Side-chain replacements in a minibinder against a BON domain-containing protein

The binder covers a patch of the target, a BON domain-containing protein, where a loop leaves a helix and runs into a strand, with a further strand and loop alongside. Exposed backbone and nonpolar side chains lie here among charged ones. Both the structures and the effects described below come from computer prediction, and none is measured.

Target sequence: MSGADMAEYRIAHLRDRLASDDIAELGVRIEERGGSVMLYGTVSSAACRSEVLRIAREELAGLPLHEDLVVAGSDAPTHPEELS

Starting binder, a helical design of 90 residues: NNEEEKRREETNRKAEEFLKDMKKKFKKNKEMRKRGISKEKLIIQYSLLIQLMITEIARFIREGADPELIKKLIELLIEAIEELIDIIKN

In silico complex, binder last:
Amino acid sequence: MSGADMAEYRIAHLRDRLASDDIAELGVRIEERGGSVMLYGTVSSAACRSEVLRIAREELAGLPLHEDLVVAGSDAPTHPEELS
Amino acid sequence: NNEEEKRREETNRKAEEFLKDMKKKFKKNKEMRKRGISKEKLIIQYSLLIQLMITEIARFIREGADPELIKKLIELLIEAIEELIDIIKN
């Protein structure tokens, strides 16, 4: 059984779950890359980030998962936005 | 050649998956609007969707995705922007 087939199946299932009314985080993308699952994008709050990660780890248990989720509007007051 | 063709097919497959995923999200957000989900939440989610689309379209262009797929993605992006404007106005 290839990891690509298993990952693709689980990615589709996770996408369906993340599209549920309970989650509805539209800025999140899930993609298979090189045998790993990439979960990335921007979520609306830290609580949403935690929930999306929890669900992803549950659905993708046993598969390599790399996440890069950023919280929108979480620019900390100490964030030097104007320096670059 | 066979290796280049395989890589182009993979890029196009991913772009098609992305297009399908974006259409589902767009449909989902319209359903949320019908259910009376707050205007503020809808604006945030459409903004995040638009941000994702712009980033991914740029990536697929860089990876050499089929121009027809890119066109469809841009058309959906425009639709998402128009819906966001409508939500802000109403």

Binder helix 1 follows the target loop from D21 to G27 and reaches target R29 on the strand beyond. Helix 2 meets the same loop and also covers target E31, Y40 and T42 to S44. Each mutant is made from the best design so far, the template, and compared with it. Replacements always refer to the binder.

1. K14->D + R35->M is expected to be a much weaker binder. In the template, binder K14 only grazes target R29, E31 and E32, while binder R35 forms a salt bridge with target D21. The mutant cannot be placed reliably on the target. Aspartate near the glutamates may be repelled, and methionine cannot keep the salt bridge, so either replacement could be responsible.

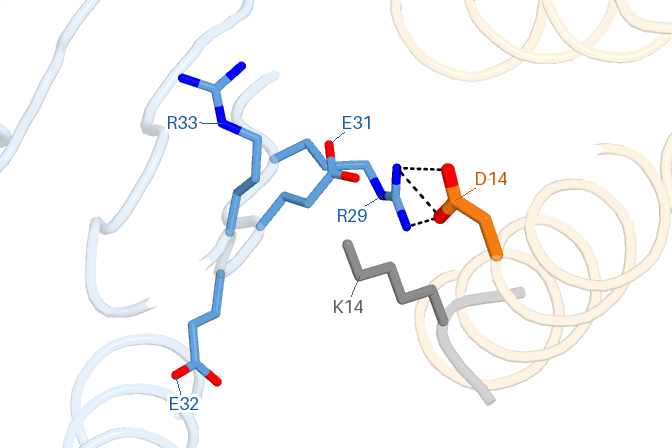
K14->D beside target R29, E31, E32 and R33, with the old side chain gray, the new one orange and target residues blue. Dashes in these pictures mark polar contacts in a single prediction; the description keeps to bonds found in a majority of the models.

2. L49->M is predicted to destabilize the complex severely. Binder L49, on helix 2, makes only glancing contact with target L26 and G27, yet methionine leaves the binding mode uncertain. So light a contact does not explain the loss, though leucine's shape may matter for packing within the binder.

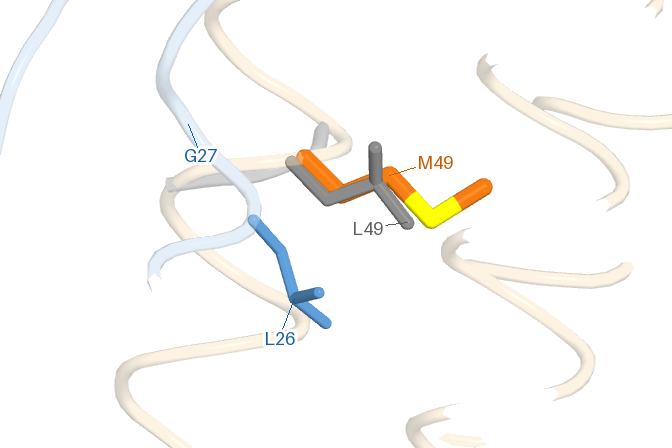
L49->M, laid onto the template's pose, near target L26 and G27.

3. With D21->T + L49->P, the design is far less likely to bind, by the model. No dependable complex emerges. Threonine lacks the charge that pairs binder D21 with target R29, and proline, having no backbone amide hydrogen, probably distorts helix 2. Their effects cannot be separated here.

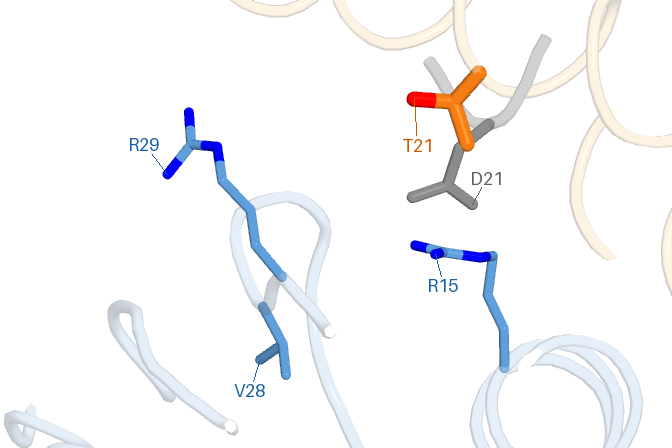
D21->T with target R15, V28 and R29.

4. L48->K + R59->K is predicted to be strongly deleterious. Binder L48 rests against target T42, V43 and S44, and binder R59 pairs with target E31 while lying near the like-charged target R33. The mutant has no well-defined placement. Position 59 keeps its charge, so a new charge at the packed position 48 seems the likelier cause, though this pair cannot establish that.

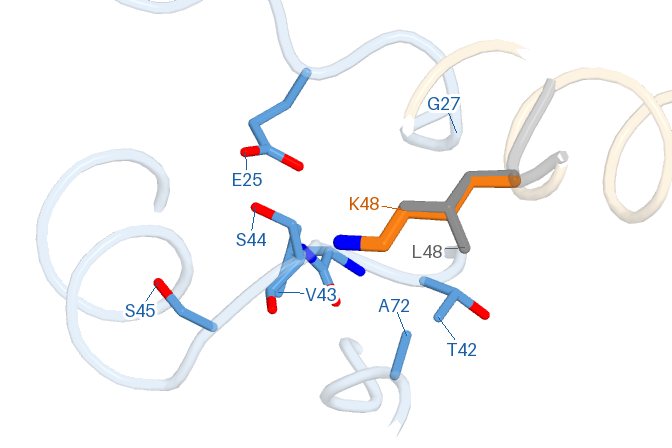
L48->K, superimposed on the template's pose, beside target T42, V43 and S44.

5. R35->H + L52->T is expected to hurt badly. Binder L52 lies across target G27 and R29, a surface that the smaller, more polar threonine would probably cover poorly. Histidine, short and mostly uncharged, is also a doubtful substitute in the salt bridge from binder R35 to target D21. Without a trustworthy structure of the mutant complex, both explanations remain inferences.

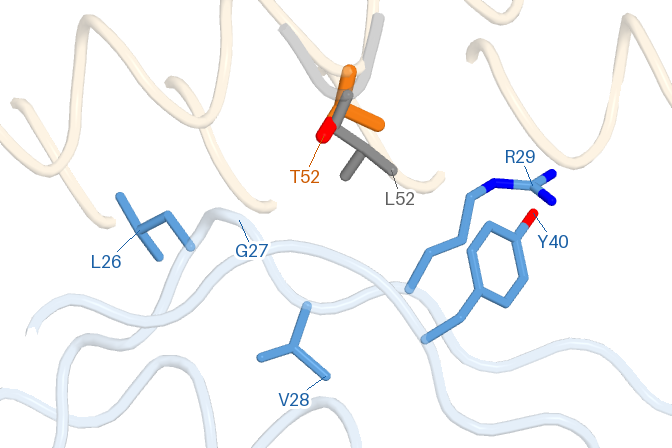
L52->T among target L26, G27, V28, R29 and Y40.

6. L48->V is expected to give a far weaker binder. The side chain stays hydrophobic, but the binder no longer settles convincingly on the target. Valine is shorter, branches next to the backbone and is less comfortable in a helix. The fit against target T42, V43 and S44 therefore seems to need more than nonpolar character.

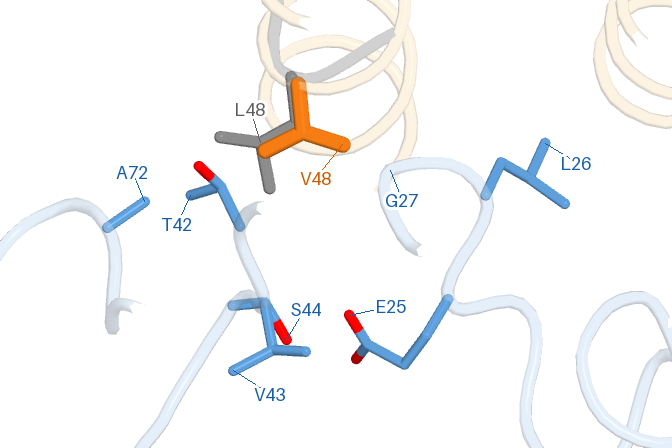
L48->V facing target T42, V43, S44 and A72.

7. K25->L + Q45->F is predicted to destabilize the complex greatly. Binder K25 hydrogen bonds to the backbone of target L26 and V28, and binder Q45 to target E25 and the L26 backbone. Both also lie against target L26. Neither new side chain can make those hydrogen bonds, which may be why the mutant finds no clear position on the target.

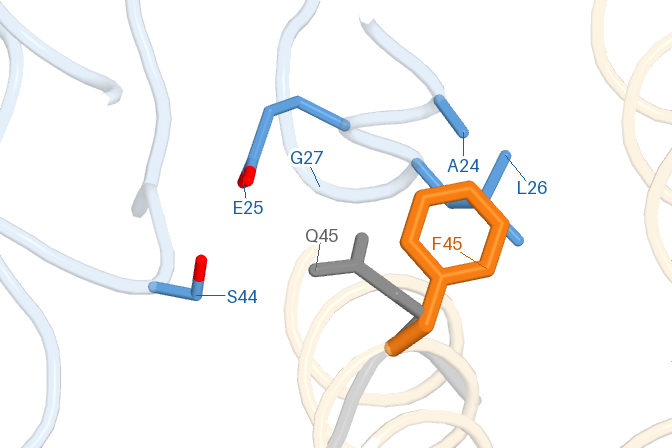
Q45->F, overlaid on the template's pose, by target A24, E25, L26 and G27.

8. By the model, L48->K + E56->M is much less likely to bind. Lysine again replaces the leucine that covers target T42 to S44, while methionine removes the carboxylate through which binder E56 hydrogen bonds to target Y40, a residue it also leans on. The resulting complex is too uncertain to read, and the cost of E56->M alone is unknown.

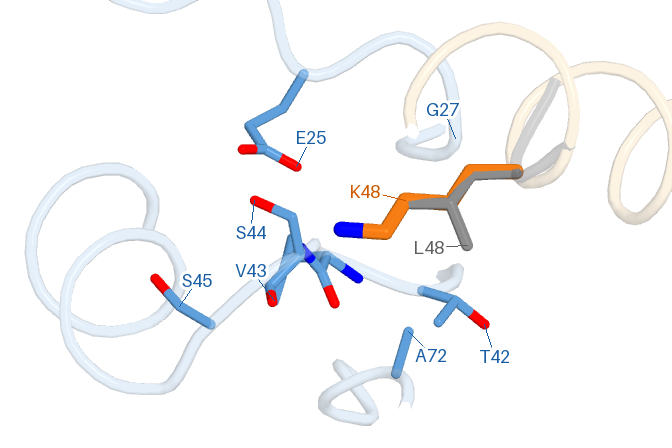
L48->K, placed in the template's pose, with target E25, G27 and T42 to S45.

9. N29->L is predicted to be beneficial, and this mutant becomes the template. Binder position 29, on helix 1, touches target L26 both before and after. Leucine offers that nonpolar side chain a nonpolar partner in place of an amide, which plausibly explains the gain. The improvement comes even though binder Q45 gives up its hydrogen bond to target E25 and its packing against target L26.

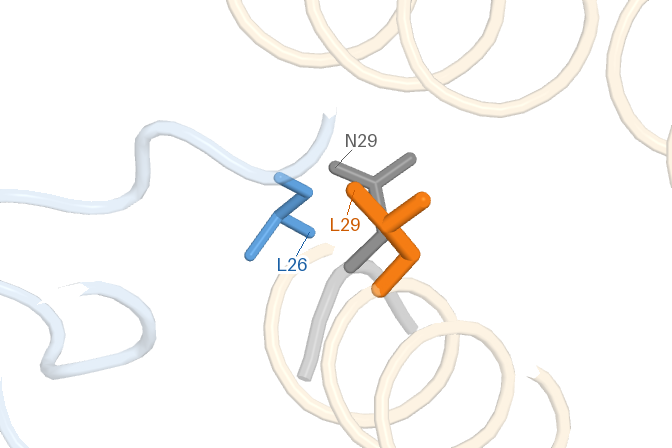
N29->L next to target L26.

10. Q45->K + Q51->S is expected to hurt a great deal. Binder Q45 hydrogen bonds to the backbone of target A24 and L26, whereas lysine bonds to and rests on A24 but lets go of L26. Serine at 51, presumably too short, loses the hydrogen bond to target T42. Salt bridges appear from binder K14 to target E31 and from binder E17 to target R29, but they do not compensate.

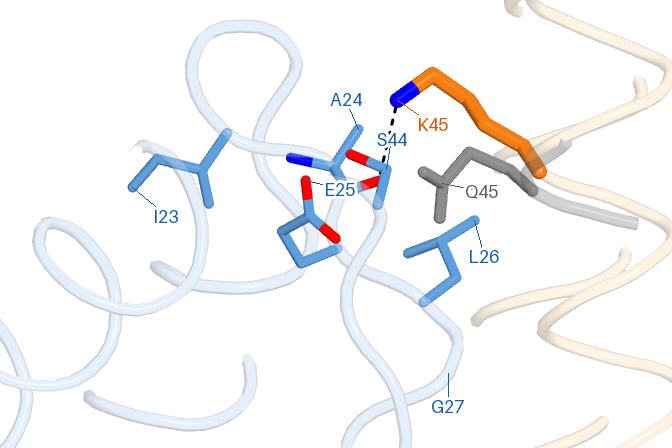
Q45->K along target I23 to G27, with target S44.

11. K24->R + K89->A is expected to be a weaker binder. Binder K24 forms a salt bridge with target D16, which arginine fails to maintain despite carrying the same charge. Position 89, on binder helix 3, has no persistent contact with the target in either form. The lost bridge is the more direct explanation, although alanine could affect the binder itself.

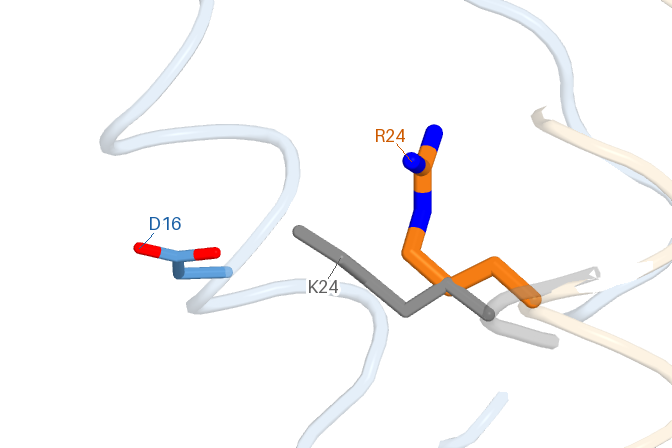
K24->R and target D16.

12. I44->W is predicted to be highly deleterious. Binder I44 merely brushes target S44, and with tryptophan there is no reliable bound arrangement. The large ring may crowd the target or neighboring binder side chains, but the slight original contact leaves the cause open.

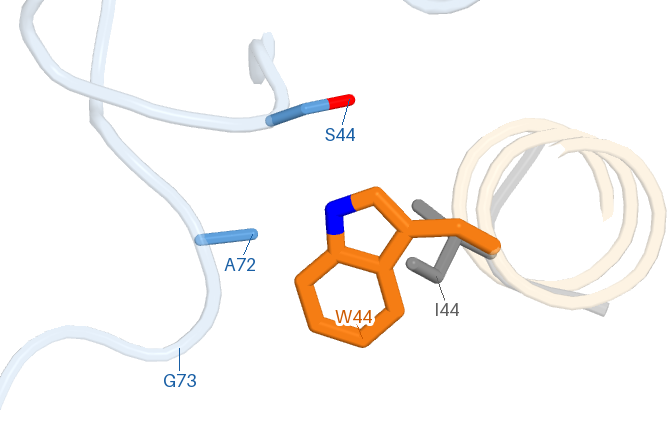
I44->W near target S44, A72 and G73.

13. L48->K on its own makes binding far less likely, by the model. Once more the binder cannot be positioned with confidence, and this time no second replacement shares the blame. Pressing a charged group against target T42, V43 and S44 probably strips it of water without supplying an opposite charge.

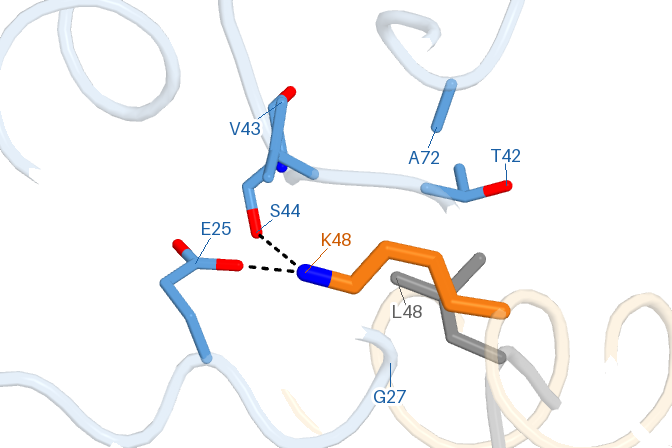
L48->K beside target T42, V43, S44 and A72.

14. D21->L is predicted to destabilize the complex substantially. The binder's aspartate forms a salt bridge with target R29, while leucine instead leans against target R15. Elsewhere, binder K14 trades packing for a salt bridge with target E31, binder K28 hydrogen bonds to the backbone of target A19, and binder I44 settles against target S44. These gains apparently cannot replace an acid paired with target R29.

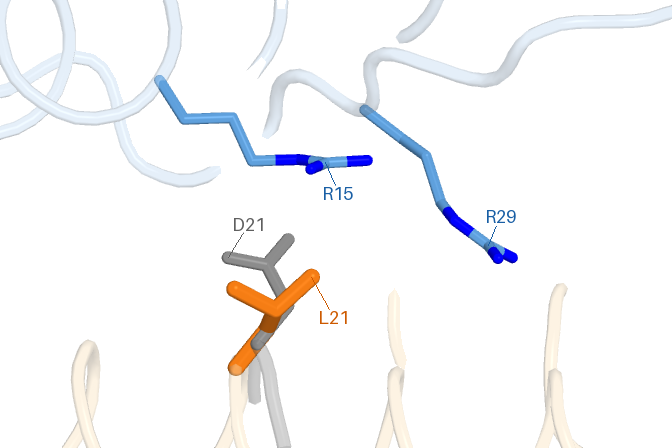
D21->L with target R15 and R29.

15. L48->N is expected to make a much weaker binder. Asparagine still touches target T42 and hydrogen bonds to target S44, but loses leucine's packing against V43 and S44. Binder I44 and Q45 gain contacts with target S44, and binder K41 bonds to the backbone of target D21. Meanwhile binder K28 stops packing against target D21, and binder E56 loses its hydrogen bond to target Y40. New polar contacts seem a poor exchange for leucine's fit.

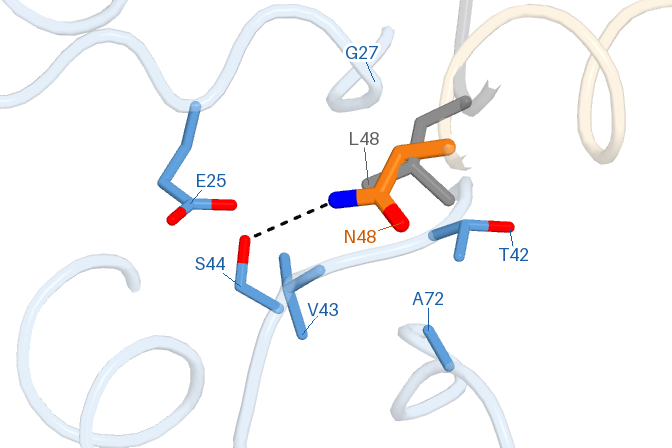
L48->N among target E25, G27, T42, V43 and S44.

16. Q45->V + L48->M is predicted to be very deleterious. Valine cannot reproduce the hydrogen bonds from binder Q45 to the backbone of target A24 and L26. Methionine is nonpolar but unbranched, and may fit target T42 to S44 less snugly than leucine. The mutant yields no credible complex, and neither replacement can be singled out.

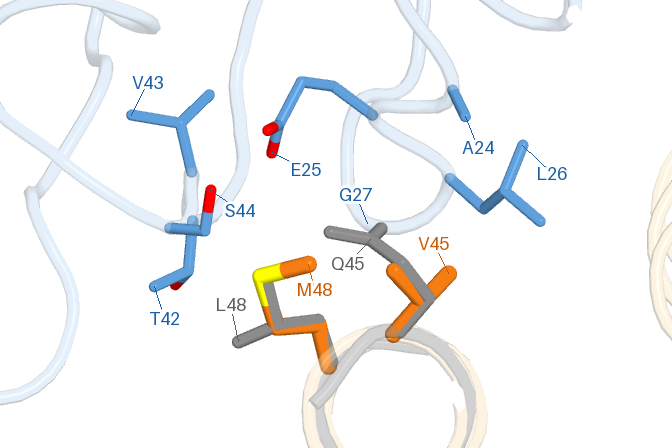
Q45->V + L48->M, laid onto the template's pose, with target A24 to G27 and T42 to S44.

17. L49->K is expected to hurt severely. Binder L49 only skims target L26 and G27, yet lysine, like methionine earlier, leaves the binding mode unresolved. Since both a charged and a nonpolar substitute fare badly, I suspect that leucine's particular shape supports the binding face.

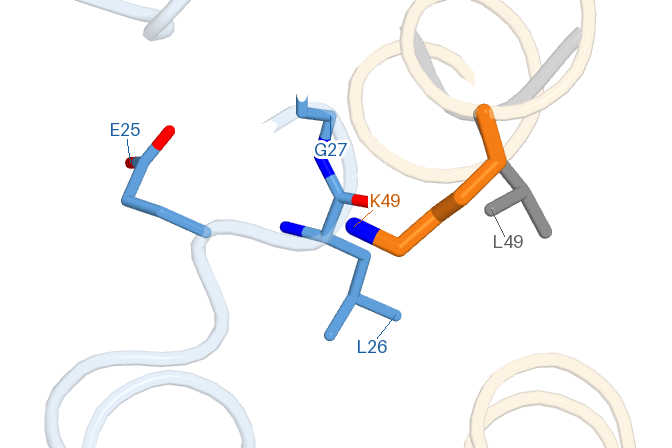
L49->K, superimposed on the template's pose, near target E25, L26 and G27.

18. L29->K leaves the design much less likely to bind, by the model. It removes the leucine that sits against target L26, and no convincing placement remains. Leucine thus outperforms both asparagine and lysine here, consistent with target L26 preferring a nonpolar neighbor.

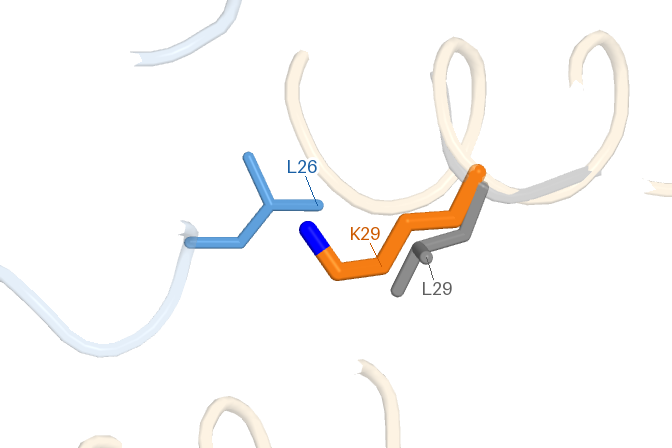
L29->K, overlaid on the template's pose, beside target L26.

19. R35->K + Q51->K is predicted to stabilize the complex, and both replacements are kept. Binder K35 preserves the salt bridge with target D21, and binder K51 the hydrogen bond to target T42. Elsewhere, binder K14 gains a salt bridge with target E31, and binder E17 with target R29. These may contribute, but they also appear in mutant 10, so they do not guarantee improvement. Neither lysine can be credited alone.

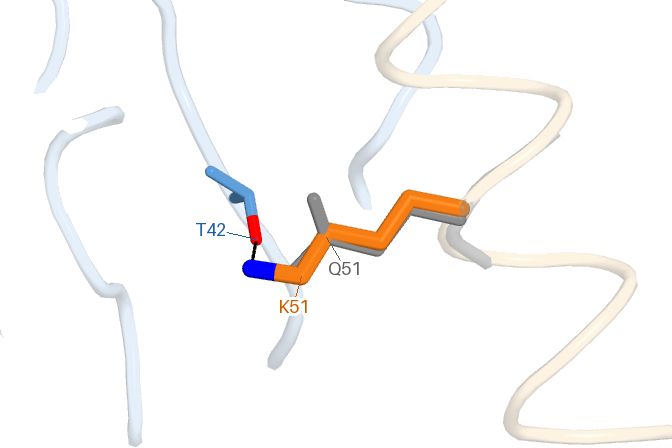
Q51->K next to target T42.

The best design carries N29->L + R35->K + Q51->K. It is expected to be a far stronger binder than the starting design, and its interface is predicted with confidence.

Final sequence: NNEEEKRREETNRKAEEFLKDMKKKFKKLKEMRKKGISKEKLIIQYSLLIKLMITEIARFIREGADPELIKKLIELLIEAIEELIDIIKN

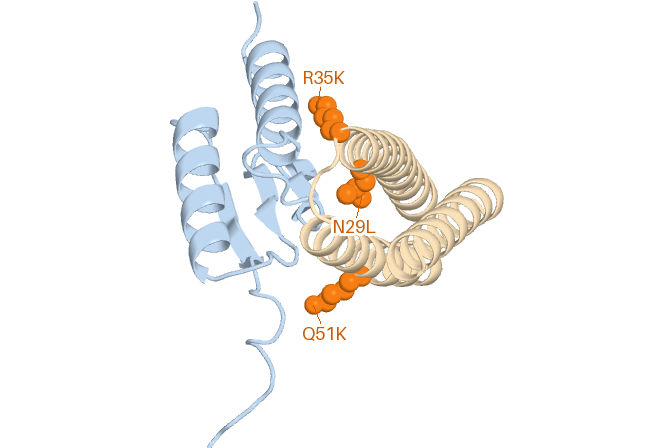
The whole final complex, with the target pale blue, the binder pale orange and the side chains from N29->L + R35->K + Q51->K as orange spheres.

The predictions favor a closely fitted nonpolar center: binder L48 against target T42 to S44, L52 over target G27 and R29, and L29 against target L26. Binder F18 and M32 add packing on target R29 and A24, respectively, though neither is tested. Beside these, long hydrogen-bond donors appear to suit the surface, with binder K25 and Q45 reaching the target backbone between A24 and V28, and binder K51 reaching target T42. The evidence for those donors and for binder L52 comes only from paired replacements.

Around that center, the favored design matches charges. Binder D21 and E17 meet target R29, binder K24 meets target D16, binder K35 meets target D21, and binder K14 and R59 meet target E31, while binder E56 hydrogen bonds to target Y40. Of these, the acid at binder position 21 has the most direct support. The predictions argue against lysine at binder positions 29, 48 or 49, against tryptophan at 44, and even against mild-looking replacements such as L48->V and L49->M. Extra contacts elsewhere are not expected to repay the loss of the central leucine fit or of the salt bridge from binder D21 to target R29.